The target was bacterial NADH-quinone oxidoreductase: MPAPETAMMINVDAPKAAETCLKLRESGFSVLTMLTAKCKDDGFEMVYMLDNWETRERVFVFAFLSAHDPKIRSLTPDWEAADWLEREVYDMFGITFEGHPNLKRIITPENFTGHPLRKDFTDTD

The starting antibody Fv had heavy (HC) and light (LC) chains, each numbered sequentially: VH: EVQLVESGGGLVQPGGSLRLSCATSGYTGRFHYIHWMRQAPGKGLEWVAGINVKNGKTSHNQRFMDRFTISVDKSTSTAYMQMNSLRAEDTAVYYCARVPWVVIDNSLPLQQVWGQGTLVTVSS VL: DIQMTQSPSSLSASVGDRVTITCRASQDIYSSLNWYQQKPGKAPKLLIYYADDLQSGVPSRFSGSGSGTDYTLTISSLQPEDFATYYCQQDRLSLWTFGQGTKVEIK

Here is the predicted structure of the unmutated complex.
């Protein structure tokens, strides 16, 4: 696929992030290319990358999550492409996706302790 | 500056048809919808339908979808509403609005803009 | 189909009063709620979008709050130009529903 011609970046409050992504999908950004997180000093930055392949346009949606009990509404009930992406983020960072129908680890074992991509992770095993 | 002008309203007999137009002038941006609303005399606002100007996808209030259809001419960014089988209760001022997808403003301000309305009177 | 119920349907208030109008959705609308002001003979004017974001050019005495199914428009100090009818409107996934309106009248 050719590179997008333009990219836009928006920041939204965490409770608005999922609905904002769904509104962007309805407007034509119908490809969920990336859903991930970055560990920050005081929490996490959710990153959603949405593409409109017809117009070659891209939008990034950013939302900050506090380190205390990081959670956000799941896209999966309304956007099936989010399923594995959210499970990967949960597995790696411990961010919970409220309403996800099957939020289980996919890379680390089910009984694995901790989340490998958190800044405070230590691998004692 | 974005302006919307509705036209095509007028007096029509019950059972008749009208085609309303919503013409956009000025900067339109990359992503927007045209939504149609109506307001009967002395009554509240009622949503009729909306259309994505870029891809033509529509959404409809189920109350009207068998009699009213909407379309857009992508080359002119002009939206249309075809109203068929009109009844006395369809008498109202009809508004169109340009509604950008929200929260994105890396280039230009994208604001919701309404036209001044066009009156449709269905005599009975 | 999402239904929107405004309360009250009308109210009387004096200049300087704090006014609150409530709007209840029949299901969670995830803050996809707008508030409009309409004066007689005029098109509606957007005041608040996304539950609590103030539209450019709207005075700061207007504010929105709420989440889930319950939302509120507040006018902190009513001004003479604020006597109008107010509507809430949900816009989840391009399906719009308006509340029935609240008329704010001078006391």
């Amino acid at each position: 696929m050719p590179a997008p011609e333009t990219a836009m970046m928006i920041n939204v409050d965490a409770p608005k992030a999922a609905e904002t992504c769904l509104k962007l999908r309805e407007s034509g950004f119908s490809v969920l290319t990336m859903l991930t997180a970055k560990c920050k000093d005081d929490g996490f930055e959710m990153v959603y990358m949405l593409d409109n392949w017809e117009t070659r346009e891209r939008v990034f949606v950013f939302a900050f999550l506090s380190a205390h009990d990081p959670k956000i509404r799941s896209l999966t009930p309304d956007w099936e492409a989010a399923d594995w992406l959210e499970r990967e983020v949960y597995d790696m960072f411990g961010i919970t996706f409220e309403g996800h129908p099957n939020l289980k680890r996919i890379i680390t074992p089910e009984n694995f302790t901790g989340h490998p991509l958190r800044k405070d992770f230590t691998d004692t095993d | 500056e974005v302006q919307l002008v509705e036209s095509g309203g007028g007096l029509v007999q019950p059972g008749g048809s009208l085609r309303l137009s919503c013409a956009t002038s000025g900067y339109t941006g990359r992503f927007h919808y045209i939504h149609w609303m109506r307001q009967a005399p002395g009554k509240g606002l009622e949503w009729v339908a909306g259309i994505n100007v870029k891809n033509g996808k529509t959404s409809h209030n189920q109350r009207f979808m068998d009699r009213f259809t909407i379309s857009v001419d992508k080359s002119t960014s002009t939206a249309y509403m075809q109203m068929n089988s009109l009844r006395a209760e369809d008498t109202a001022v009809y508004y169109c609005a340009r509604v950008p997808w929200v929260v994105i403003d890396n280039s230009l301000p994208l604001q919701q803009v309404w036209g001044q309305g066009t009156l449709v009177t269905v005599s009975s | 189909d999402i239904q929107m119920t405004q309360s009250p349907s009308s109210l009387s208030a004096s200049v300087g009063d704090r006014v609150t109008i409530t709007c209840r959705a029949s299901q969670d609308i995830y803050s996809s709620l707008n508030w409009y002001q309409q004066k007689p003979g005029k098109a509606p004017k957007l005041l608040i979008y996304y539950a609590d974001d103030l539209q450019s050019g709207v005075p700061s005495r207007f504010s929105g709050s709420g989440s889930g199914t319950d939302y509120t428009l507040t006018i902190s100090s009513l001004q003479p130009e604020d006597f109008a009818t107010y509507y809430c409107q949900q816009d989840r996934l391009s399906l719009w529903t308006f509340g029935q309106g609240t008329k704010v009248e001078i006391k």

All structures and binding outcomes described here were computed, not measured.

Summary for HC F31→M with HC Y33→F: a predicted improvement. In CDR-H1, HC F31 had rested against target F29 and E57, whereas methionine only grazed target S27 and E57. HC F33 still lay against target S27 without the hydroxyl. The salt bridge from HC R30 to target E57 was lost, so the contacts did not explain the gain. This mutant became the template.

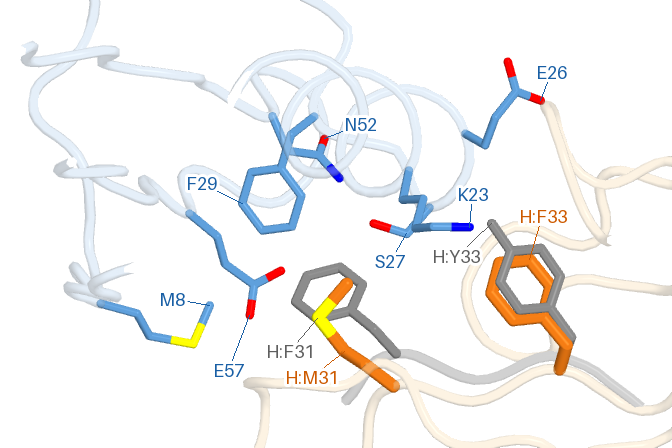
HC F31→M and HC Y33→F near target S27, F29 and E57, with old side chains gray, new ones orange and target residues blue. Here and below, any dashes link polar atoms that lie close in one sampled model; only those that persist from model to model count as bonds in the text.

The LC Y30→E mutant was predicted to bind far less tightly than the template. The CDR-L1 tyrosine had lain against target E19 and R73, and the mutant could not be placed reliably. In this template, the ring's packing may have been hard to spare. The swap was not kept.

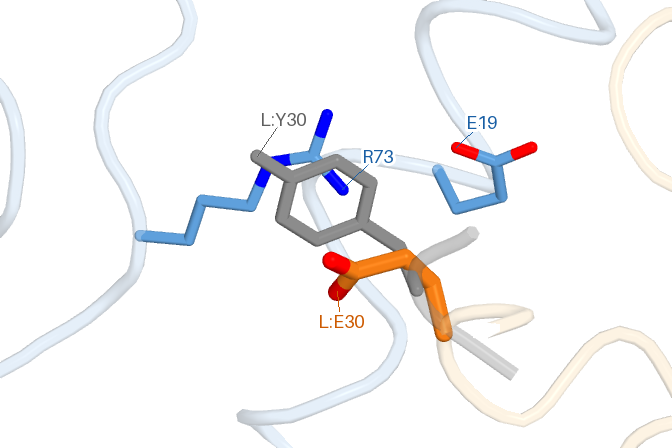
LC Y30→E beside target E19 and R73.

Introducing LC Y30→E with LC L93→R sharply lowered the predicted affinity. The pair removed both the tyrosine and a CDR-L3 leucine that had touched target E26. No dependable pose emerged, so new contacts could not be assessed. The arginine had not rescued the glutamate here, and the template stood.

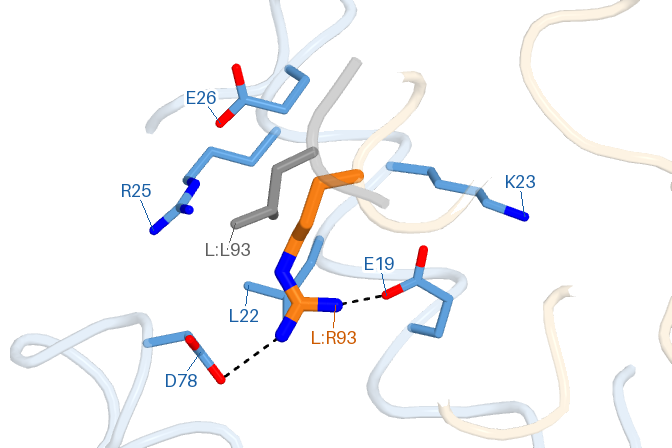
LC L93→R among target E19, L22, K23, R25, E26 and D78.

Once LC D53→N and LC L93→R were introduced, the modelled interaction weakened greatly. LC D53 in CDR-L2 had formed a salt bridge with target K16, which a neutral amide cannot reproduce. That may have mattered, but the pose was uncertain and the leucine contact with target E26 was also removed. Both swaps were set aside.

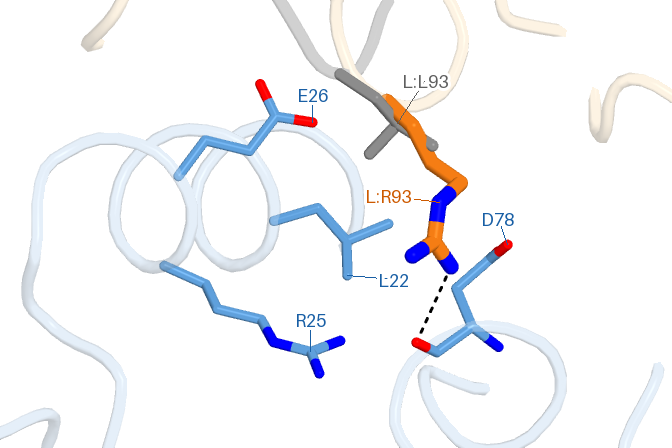
LC L93→R with target L22, R25, E26 and D78.

Summary for LC Q55→E: a neutral change in predicted binding. Neither residue at this CDR-L2 position made lasting contact with the target, which probably left the added charge without a partner. The template was unchanged.

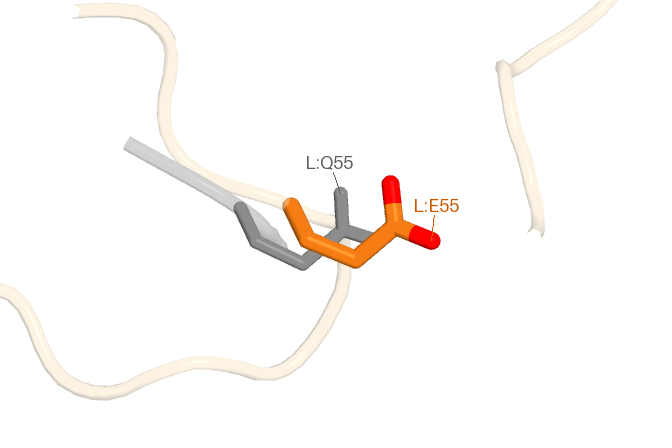
LC Q55→E, with no target residue near enough to draw.

The mutant carrying LC Y30→L and LC S32→I was expected to bind much more weakly than the template. LC S32 had hydrogen-bonded to target E19 and K23, beside the tyrosine's contacts with target E19 and R73. Aliphatic side chains cannot make such bonds and may have suited this charged patch poorly, although no trustworthy pose showed how. Neither swap was kept.

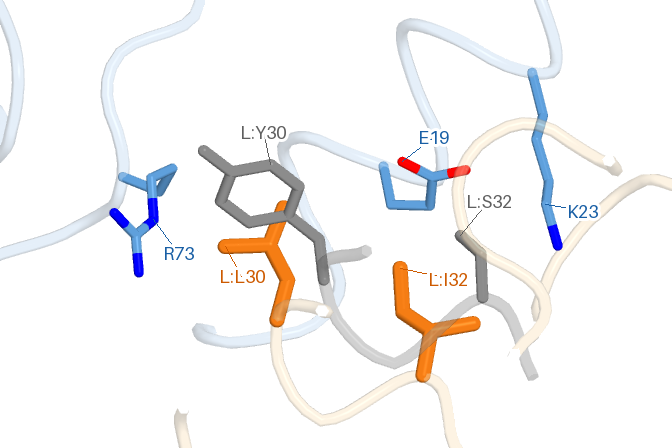
LC Y30→L and LC S32→I near target E19, K23 and R73.

Introducing HC P100→E with LC L93→R greatly raised the predicted affinity. Where leucine had touched target E26, LC R93 lay against target D78 and formed a salt bridge with it, despite the nearby positive charge of target R25. The binder shifted, bringing HC M31 against target S27 and G28, and HC F33 against target E26. Neither residue at HC 100 contacted the target steadily, but removing proline may have let CDR-H3 settle differently. Because the arginine had also appeared in poor mutants, it could not take sole credit. Both swaps entered the template.

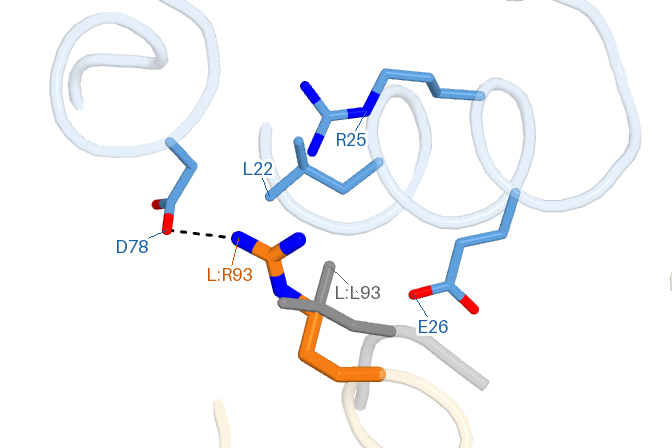
LC L93→R beside target L22, R25, E26 and D78.

Once LC Y30→R and LC S94→K were introduced, the computed interaction weakened. LC R30 kept the packing against target E19 and R73 and bridged to target D78, but placed a positive charge beside target R73. LC K94 scarcely reached target E26, to which serine had hydrogen-bonded. Repulsion or the lost bond may have outweighed the new pairing, and the template stood.

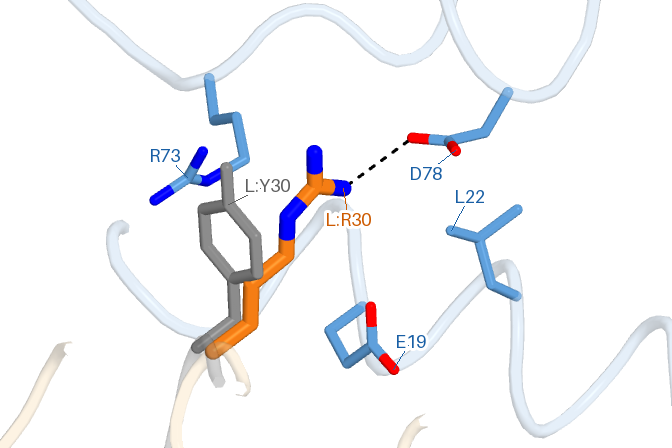
LC Y30→R among target E19, L22, R73 and D78.

Summary for HC F33→Y with LC D52→P: little predicted change. Either ring at HC 33 rested against target E26. Proline gave up the salt bridge from LC D52 to target K16, suggesting that this bridge was dispensable or was offset by rearranged hydrogen bonds between HC N106 and target N11. Neither swap was carried forward.

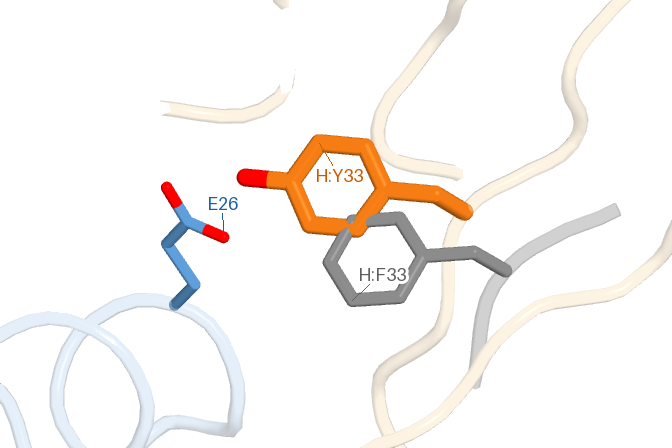
HC F33→Y beside target E26.

The LC Y30→E mutant, made on the current template, was predicted to bind more tightly than that template. Glutamate kept the tyrosine's contact with target R73 and added a salt bridge to it, although it sat near the like charge of target E19. Target E19 lost its bonds to LC S32 and LC R92 but gained one to the LC R93 backbone, and HC K57 paired with target E26. The same swap had been very damaging earlier, so the shifted pose probably allowed the acid to be accommodated. It joined the template.

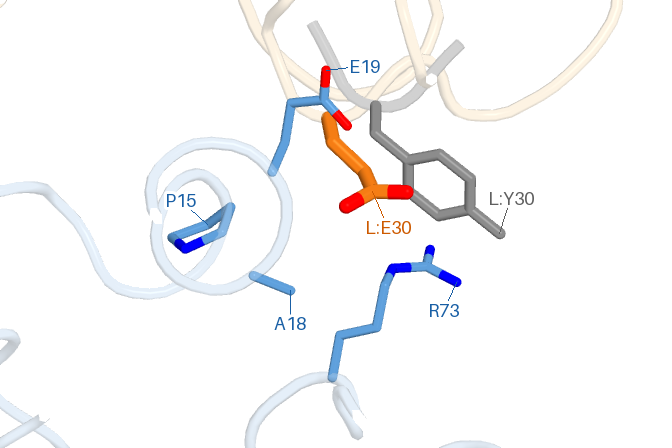
LC Y30→E with target P15, A18, E19 and R73.

Introducing HC F33→T left the predicted affinity about the same. Threonine touched target E26 as phenylalanine had, suggesting that a ring was unnecessary. Target E26 exchanged its salt bridge with HC K57 for a hydrogen bond with LC S94. The template kept phenylalanine.

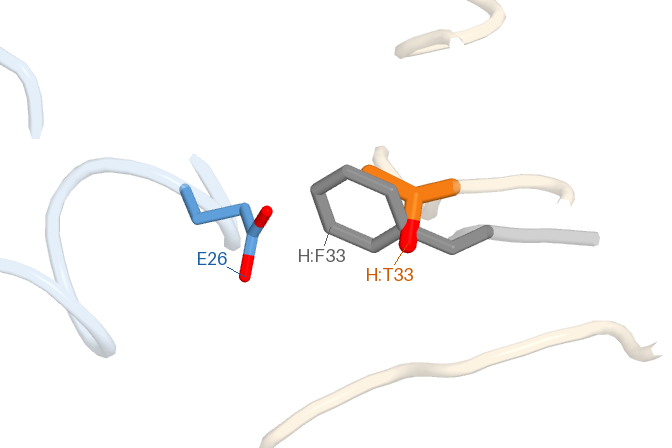
HC F33→T beside target E26.

Once HC W101→T and LC Y50→D were introduced, the modelled interaction weakened. Threonine in CDR-H3 kept the backbone hydrogen bond to target S27 but lost the tryptophan's packing against target K23. LC Y50 had lain along target K16 and K23 and hydrogen-bonded to target K16 and T20. Aspartate retained only its own backbone's bond to target K16, while adding a salt bridge to target K23. A charge pair apparently could not replace the aromatic contacts, though neither swap was tested alone. Both were discarded.

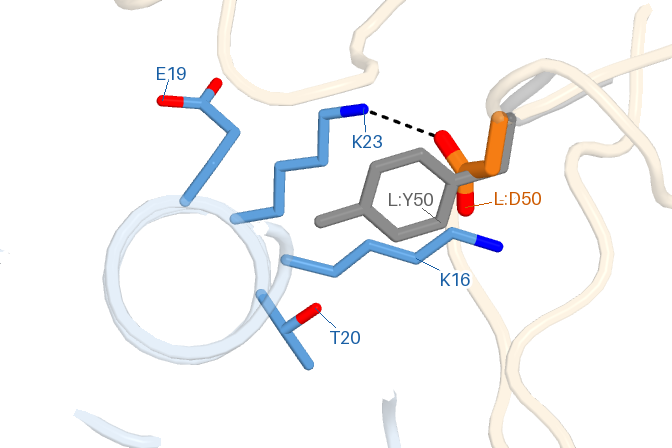
LC Y50→D among target K16, E19, T20 and K23.

Summary for LC S31→D: no appreciable change in computed binding. Like serine, aspartate touched target K16, but it formed no salt bridge despite the opposite charge. The template was retained.

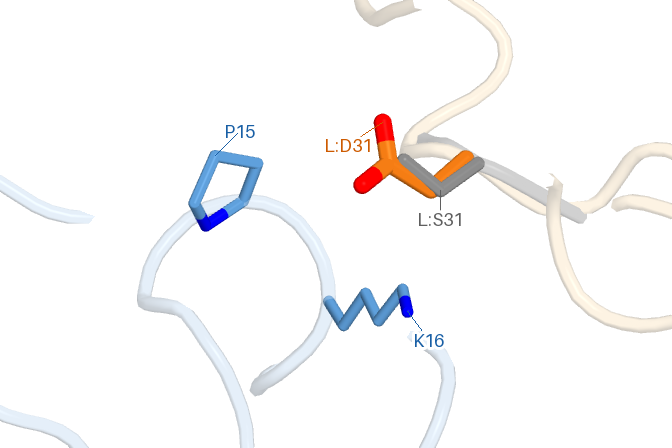
LC S31→D near target P15 and K16.

The LC D52→E mutant was expected to bind about as tightly as the template. The longer acid preserved the salt bridge to target K16 while approaching the negative charge of target D13, apparently without net benefit. It was not adopted.

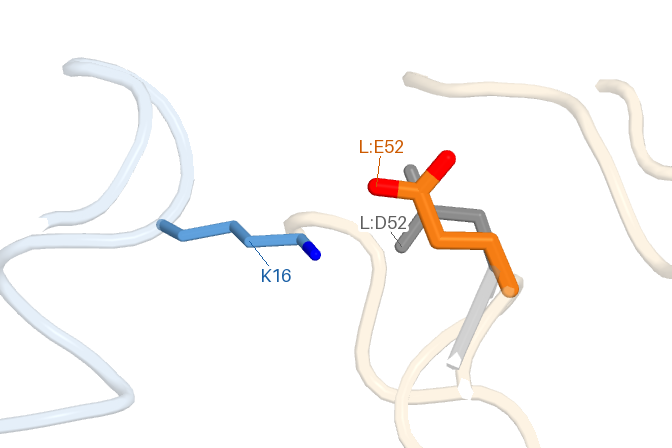
LC D52→E beside target K16.

Introducing LC S32→R with LC Y50→Q lowered the predicted affinity steeply. Arginine formed salt bridges with target E19 and E26, but put a like charge beside target K23, to which serine had hydrogen-bonded. Glutamine bonded to target K23 but lost the tyrosine's packing and its bonds to target K16 and T20. HC V103 also parted from target V59, and LC D28 from target R73, suggesting a wider disturbance. Neither swap was kept.

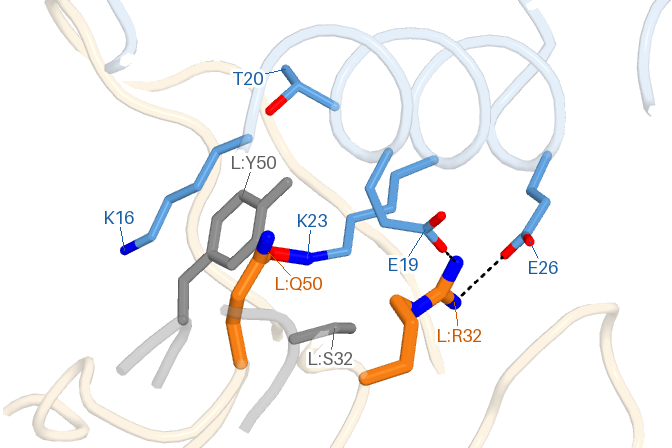
LC Y50→Q and LC S32→R among target K16, E19, T20, K23 and E26.

The best design combined HC F31→M, HC Y33→F, HC P100→E, LC Y30→E and LC L93→R, and was predicted to bind far better than the starting antibody: VH: EVQLVESGGGLVQPGGSLRLSCATSGYTGRMHFIHWMRQAPGKGLEWVAGINVKNGKTSHNQRFMDRFTISVDKSTSTAYMQMNSLRAEDTAVYYCARVEWVVIDNSLPLQQVWGQGTLVTVSS VL: DIQMTQSPSSLSASVGDRVTITCRASQDIESSLNWYQQKPGKAPKLLIYYADDLQSGVPSRFSGSGSGTDYTLTISSLQPEDFATYYCQQDRRSLWTFGQGTKVEIK

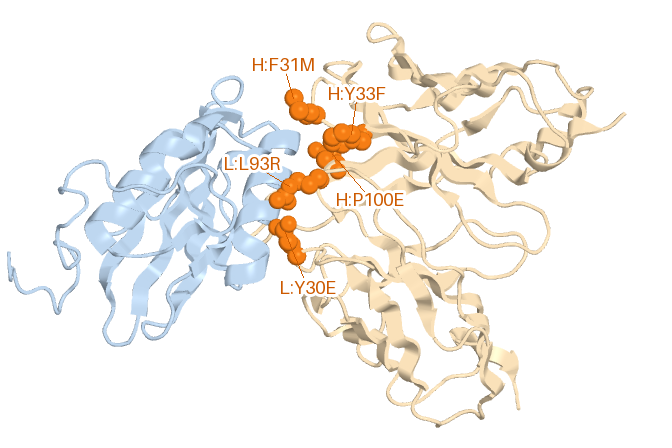
The final complex, with the target pale blue, the binder pale orange and side chains that differ from the start as orange spheres.

Overall, the predictions favored matched charges around an aromatic and hydrophobic center. LC Y50 and HC W101 lay against target K23, with small, polar LC S32 and acidic LC D91 bonding to it. HC V103 and HC L108, never varied, covered the hydrophobic patch around target I10. Acids at LC 28 and 30 met target R73, LC R93 met target E19 and D78, and HC M31 rested on target S27 and G28. HC 33 accepted a ring or threonine, and LC 31, 52 and 55 tolerated the swaps tried.

The predictions disfavored mutants that replaced LC Y50, put bulky residues at LC 32, or combined positive charges at LC 30 and 94, although all of these involved paired swaps. They also cautioned against judging a charge outside its setting: LC R93 was favored only alongside HC E100, and LC E30 only once both were in place.